A minibinder against a bacterial MxaD family protein

The surface we are looking at is a helix of a bacterial MxaD family protein, together with the loops and strand beside it. Our binder, 63 residues long, covers it with its second and third helices. Every structure here is computed, and whether binding rises or falls is likewise a prediction that no measurement has checked.

Here is the target sequence: MANVFVTSIIRAPIDRVWEAIRGFNALPDWHPFVEASHIEEGLPSATIGCVRNFQLKETGDTIREQLLALSDTEHSCTYSILAAPIPVSNYVATFRLIPITTTNETLGQWQASFNVRDDERADTTQLVTDIFEEGFASLSKLLNP

And here is the starting binder: MSERVEEAKREARELAERADGMSRDEKREALAPYFALYLRAAFKGYLEAAREVRRLMKEVKRR

This is the structural model for those sequences.
Amino acid sequence: MANVFVTSIIRAPIDRVWEAIRGFNALPDWHPFVEASHIEEGLPSATIGCVRNFQLKETGDTIREQLLALSDTEHSCTYSILAAPIPVSNYVATFRLIPITTTNETLGQWQASFNVRDDERADTTQLVTDIFEEGFASLSKLLNP
Amino acid sequence: MSERVEEAKREARELAERADGMSRDEKREALAPYFALYLRAAFKGYLEAAREVRRLMKEVKRR
């Protein structure tokens, strides 16, 4: 069992941040390493149980992730990995936003839990951490060019 | 992979020498090809290469 927990301050109001990320098919618009994405079976992207199928830039690797929960009230999204080129199983992640009311900014929280072989745990944990950090960095740049 | 990583290490050392004058956004943009290489190495199981590329990227960001 491994856990990743990354937080970041995003210098934008929470409604702007949520608008940018809430669409399950919106990854290519804000995540720096996603080339293209579609929702399998043509389902609406807010459909619980829908699967985003996306390709990474540079490598063309395909990743499939399933939407498990979406809450506009809590500004949160929970998803699992169905297929990816990383050595994890039982991967569940949650992206959550919290308003920083004194500055009208946003605290982003991204966490994941997964199973991984002992000899791959440290490297895999670091990889997921780095991906979350780069996602936050790109999102911040998108909203504060 | 091995040759591309060695080339990237030389390029990253040169970038690190000039990083003091770069903004955070300029550094991120300059480092984007190396993060792609890091992901590729890690996804293919070249863990030592992935660690080395990651180390160089952190050095540039720290400057």

The target offers a hydrophobic patch, including F33, L56, P85, I86, L127 and I131, bordered by the acidic D123, D130 and E134. The binder's second helix lays F35, Y38, L39 and F43 across the patch, while its third pairs R51, R54 and K61 with those acids. In each mutation the position is the binder's, and the residues it contacts are the target's.

We begin with R40A, which is predicted to enhance affinity. The arginine in the second helix rests against T59, whereas alanine only grazes it. The binder's D25 and L47 also ease away from K141 and D123. Lost contacts do not explain a gain, though perhaps a long, flexible arginine costs more to hold there than it returns. We carry R40A forward.

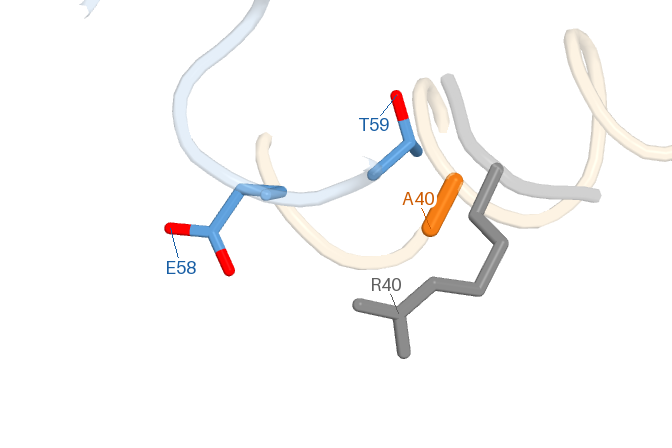
R40A near target E58 and T59, with the old side chain gray, the new one orange and target residues blue. Throughout, dashed lines are the polar contacts of just the one model drawn; a bond that most other predictions lack is treated as absent in the text.

Next, Y38F/F43I falls far short of the best design so far in predicted binding. Y38 lies against L127 and D130 and hydrogen bonds to D130, while F43 nestles among L56, P85, I86 and L127. The variant has no reliable placement on the target. Losing the hydroxyl, the large ring or both could be responsible.

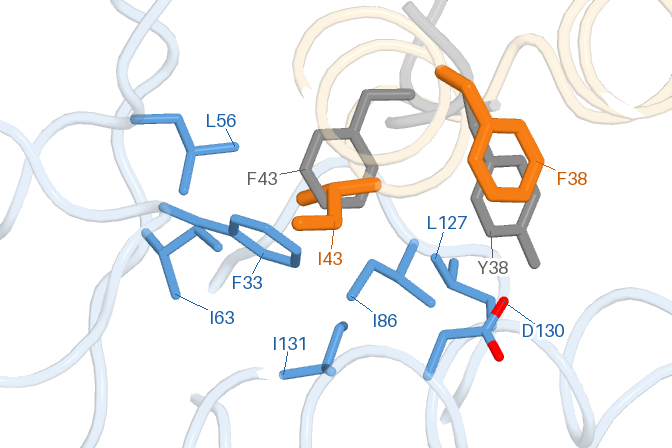
Y38F/F43I amid target F33, L56, I86, L127 and D130.

With L47V/R54Q, affinity will probably decrease. In the third helix, valine skims D123 just as leucine does. R54 packs against and hydrogen bonds to Q126 and forms a salt bridge with D130; glutamine makes only a hydrogen bond to D130. The missing charge is a plausible cause, but the mutations come together.

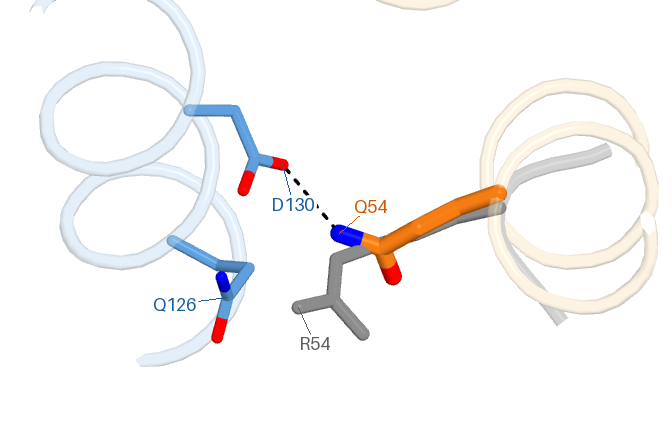
R54Q beside target Q126 and D130.

Set against the best design so far, R54W is predicted to be much weaker. No dependable pose emerges to show what tryptophan touches. Since this mutation stands alone, we can infer that a bulky, neutral ring is a poor substitute for an arginine reaching past Q126 to the negative D130.

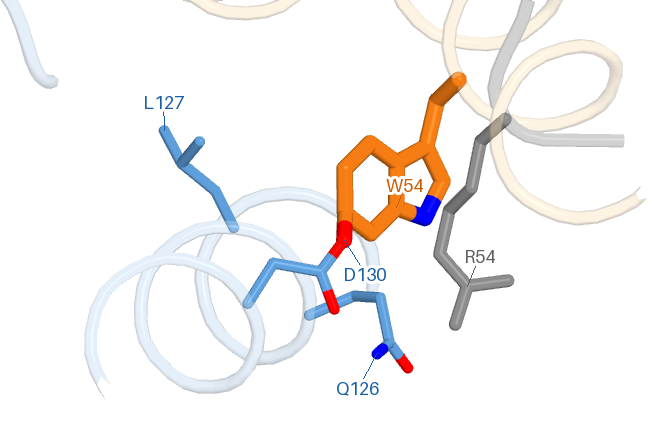
R54W with target Q126, L127 and D130.

The thing to know about Y38S is that it greatly weakens the modelled interaction. The binder's position becomes uncertain. Serine keeps a hydroxyl, but is presumably too short to cover L127 or deliver that hydroxyl to D130 as tyrosine does.

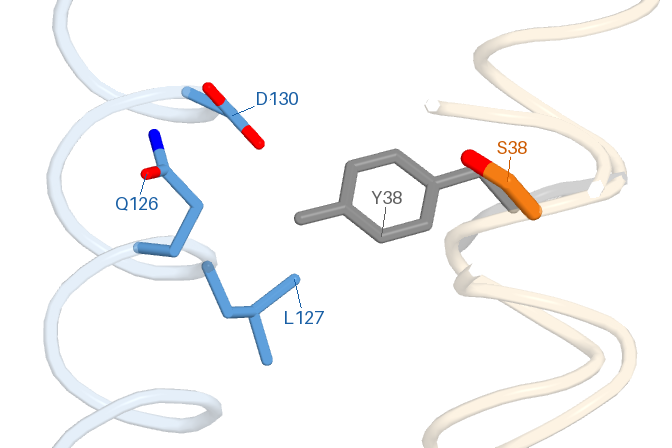
Y38S laid onto the earlier design's pose, by target Q126, L127 and D130.

Evaluating E29D/F35K/L39I suggests far poorer binding. Before the change, E29 forms a salt bridge with K141, F35 lies on F33, D130 and E134, and L39 meets F33 and I131. Afterwards there is no trustworthy pose. A shorter acid, a charge beside F33 and a differently branched side chain could each contribute.

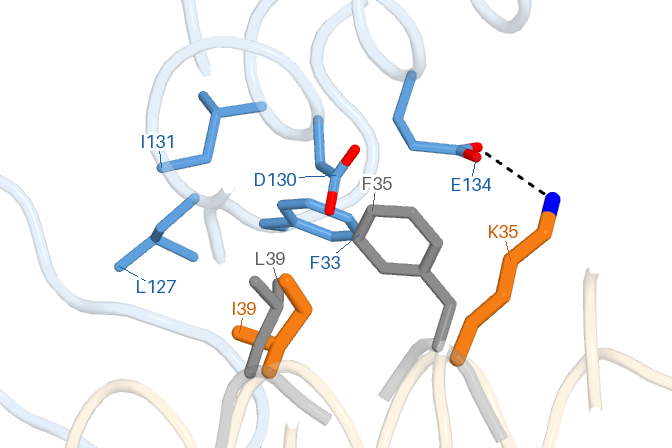
F35K and L39I near target F33, I131, D130 and E134.

F35M comes out as affinity-reducing in the prediction, and its placement is also unresolved. Methionine is hydrophobic, so greasiness alone seems insufficient here. The flat, rigid phenylalanine ring probably fits better against F33 and the sides of D130 and E134.

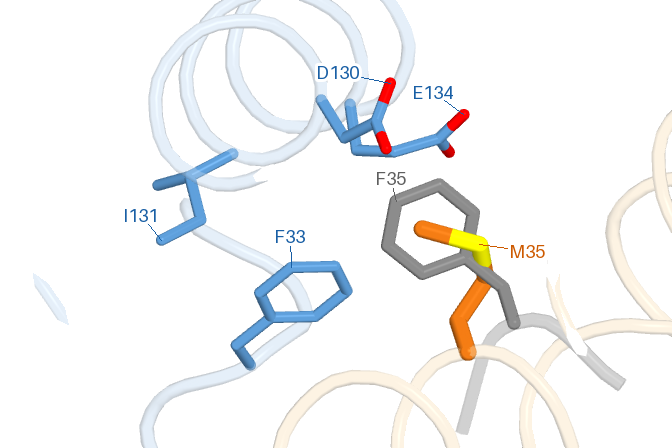
F35M with target F33, D130, I131 and E134.

In the calculation, L39A/A40K/F43Q badly underperforms the best design so far. It shrinks the leucine touching F33 and I131, restores a long, positive side chain near T59, and puts a polar amide where F43 meets L56, P85, I86 and L127. No convincing complex forms. Lost hydrophobic packing is a likely reason, though we cannot apportion blame.

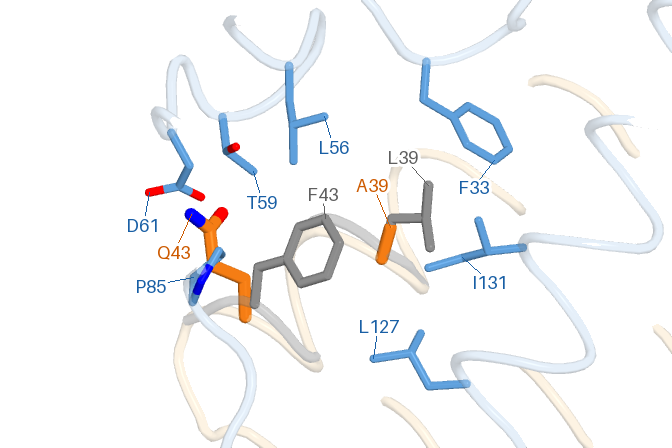
L39A and F43Q laid onto the earlier design's pose, near target F33, L56, P85, L127 and I131.

Given A42Q/L47H, affinity is expected to increase substantially. Glutamine keeps alanine's contact with L127. Where leucine hardly reaches D123, histidine packs against both D123 and E120 and hydrogen bonds to E120. The binder's F43 also gains contact with D61, and R54 packs against D130. A hydrogen bond donor plausibly suits this acidic end of the helix, although the gain belongs to the pair. We keep both.

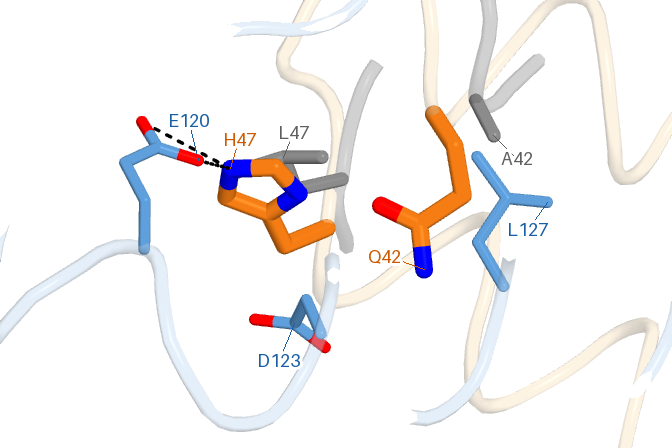
A42Q/L47H beside target E120, D123 and L127.

Compared with that new best design, R4E/H47P/R54A is far weaker by prediction and cannot be placed with confidence. R4, in the first helix, has no lasting target contact. Proline removes the histidine's bond to E120 and may distort the third helix, while alanine cannot form a salt bridge with D130. Either could matter.

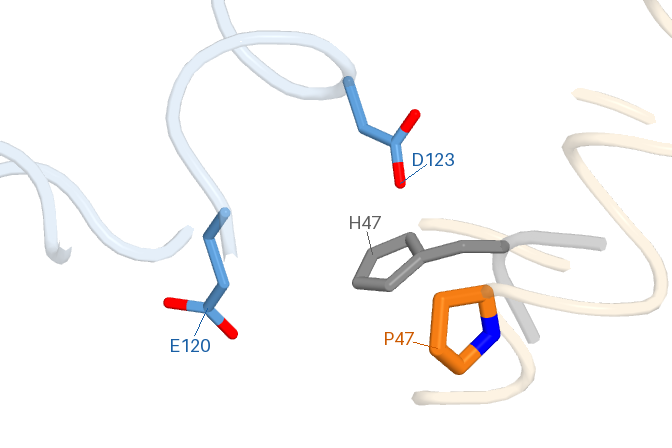
H47P near target E120 and D123.

What A12I/A16L/R24E does, according to the model, is strengthen the interaction. Positions 12 and 16 are in the first helix and 24 is in the second, and none touches the target steadily before or after. Contacts therefore offer no explanation. Larger hydrophobic side chains might firm up the binder's fold, or the charge reversal might help. All three stay.

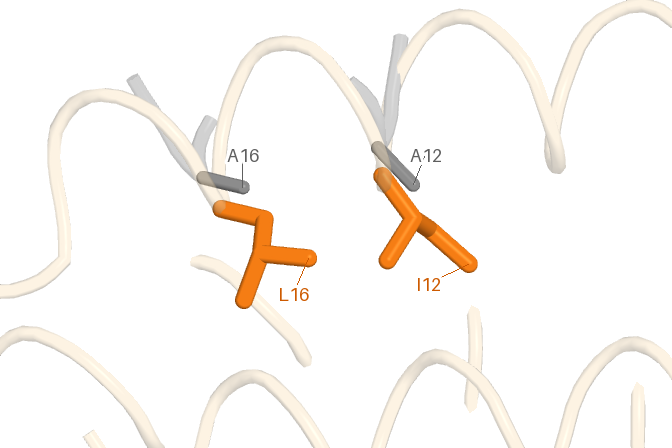
A12I and A16L, with no target residue close enough to be drawn.

The assessment of A32L suggests essentially unchanged binding. Alanine in the second helix has no regular partner, whereas leucine reaches F33, and the binder's F35 picks up I131. Extra contact evidently need not bring extra predicted affinity, and we keep alanine.

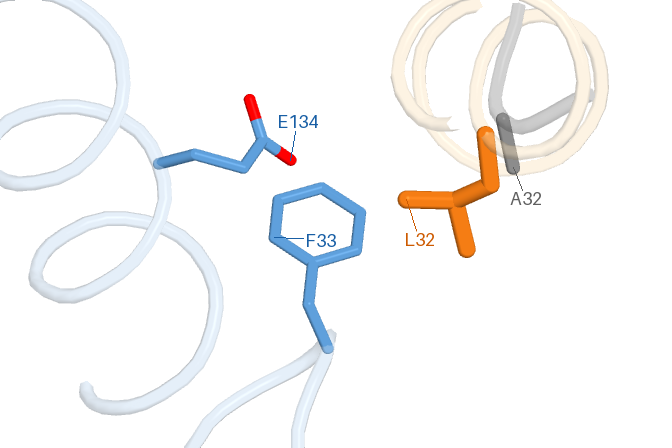
A32L beside target F33 and E134.

We can label H47I as predicted to reduce affinity. Isoleucine still packs against D123 but cannot hydrogen bond to E120. Elsewhere, the binder's Q42 gains packing and a backbone hydrogen bond with D123, and R54 trades packing on D130 for a hydrogen bond to Q126. This single mutation supports a role for the histidine itself, probably through E120.

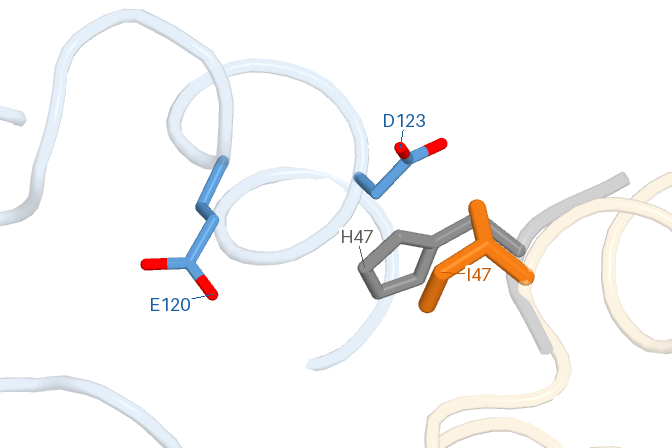
H47I with target E120 and D123.

D25S/Q42K/R54M trails the best design so far by a wide margin in computed binding. It alters the residue against K141, puts a charge beside L127 and removes the arginine paired with D130. The resulting pose is too uncertain to read. Losing that salt bridge fits the earlier pattern, but is not isolated here.

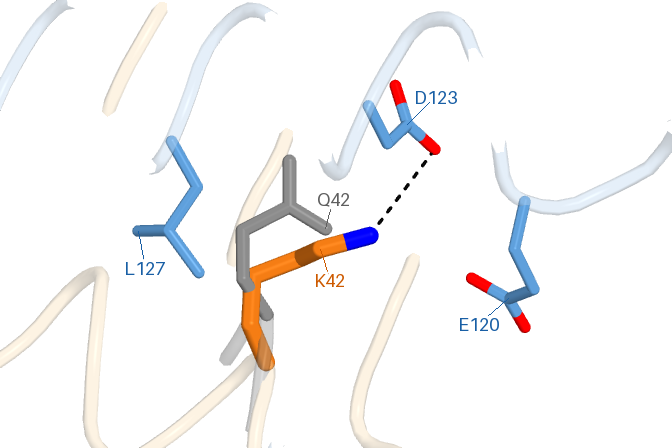
Q42K near target E120, D123 and L127.

If we make Y38H, affinity will probably drop sharply. Again the binder finds no well-defined position. Histidine offers a ring and can hydrogen bond, but it is smaller and more polar than tyrosine, so it may be unable to cover L127 and reach D130 together.

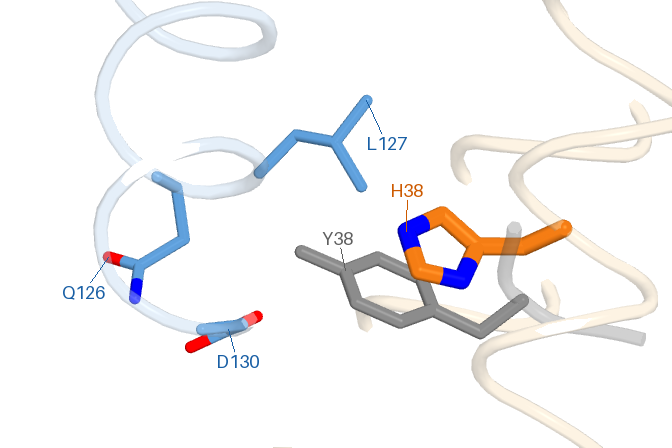
Y38H with target Q126, L127 and D130.

Next to the best design so far, D25N is predicted to be about equivalent. Asparagine rests against K141 as aspartate does, and the binder's E29 gains a salt bridge with that lysine. The charge at 25 seems dispensable, perhaps because E29 compensates. We retain aspartate.

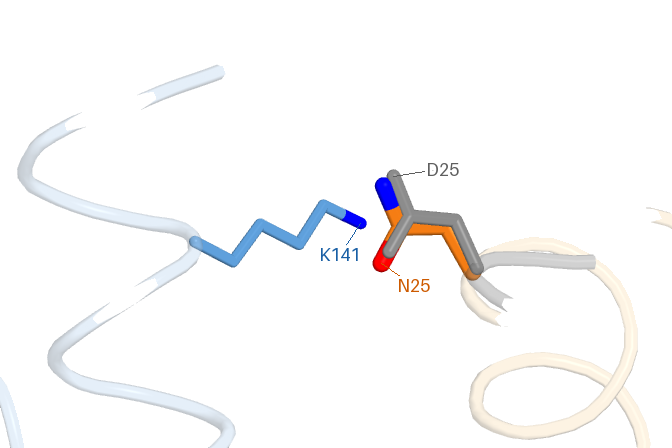
D25N beside target K141.

As for A40L/Q42K/R54H, it markedly weakens the predicted interaction and leaves no credible pose. Leucine adds bulk where alanine just brushes T59, lysine replaces the glutamine on L127, and histidine is shorter and mostly uncharged where arginine pairs with D130. Their separate effects are unknown.

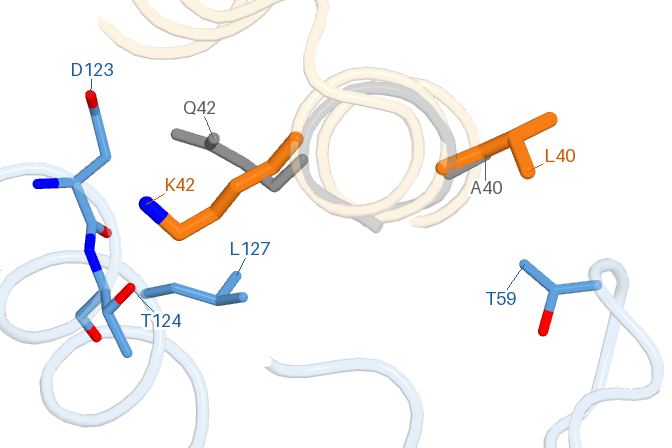
A40L and Q42K laid onto the earlier design's pose, near target T59, D123 and L127.

The best design overall thus carries A12I/A16L/R24E/R40A/A42Q/L47H. Its predicted binding is far better than that of the start, and its interface is confidently modelled.

Here is its sequence: MSERVEEAKREIRELLERADGMSEDEKREALAPYFALYLAAQFKGYHEAAREVRRLMKEVKRR

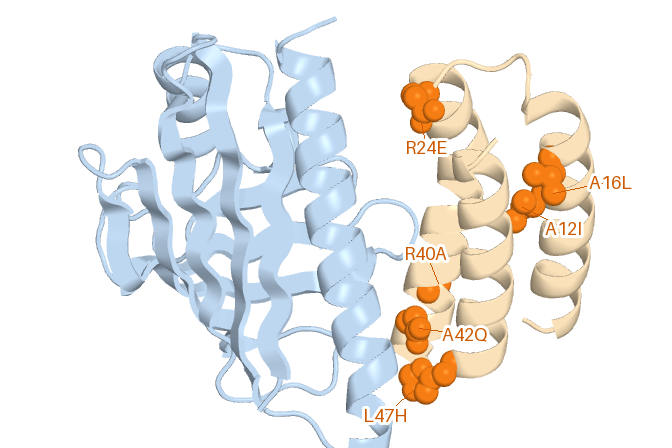
The whole final complex, with the target pale blue, the binder pale orange and side chains that differ from the start as orange spheres.

So what does this target want? The predictions favor a hydrophobic center on the binder's second helix: phenylalanine at 35 against the target's F33, tyrosine at 38 spanning L127 and D130, leucine at 39 against F33, L127 and I131, and phenylalanine at 43 by L56, P85 and I86. Single mutations support the choices at 35 and 38, while 39 and 43 change only in combinations. Nearby, alanine is preferred to arginine at 40, and glutamine at 42 comes paired with histidine at 47.

Along the third helix, the predictions favor partners for the target's acids: histidine at 47 for E120 and arginine at 54 for D130. The binder's R51 and K61 form salt bridges with D123 and E134, though neither is varied. What the predictions discourage is replacing the rings at 35 and 38 with smaller or more flexible side chains, putting isoleucine in place of histidine at 47, or giving up arginine at 54, which every design that tries it pays for in computed affinity.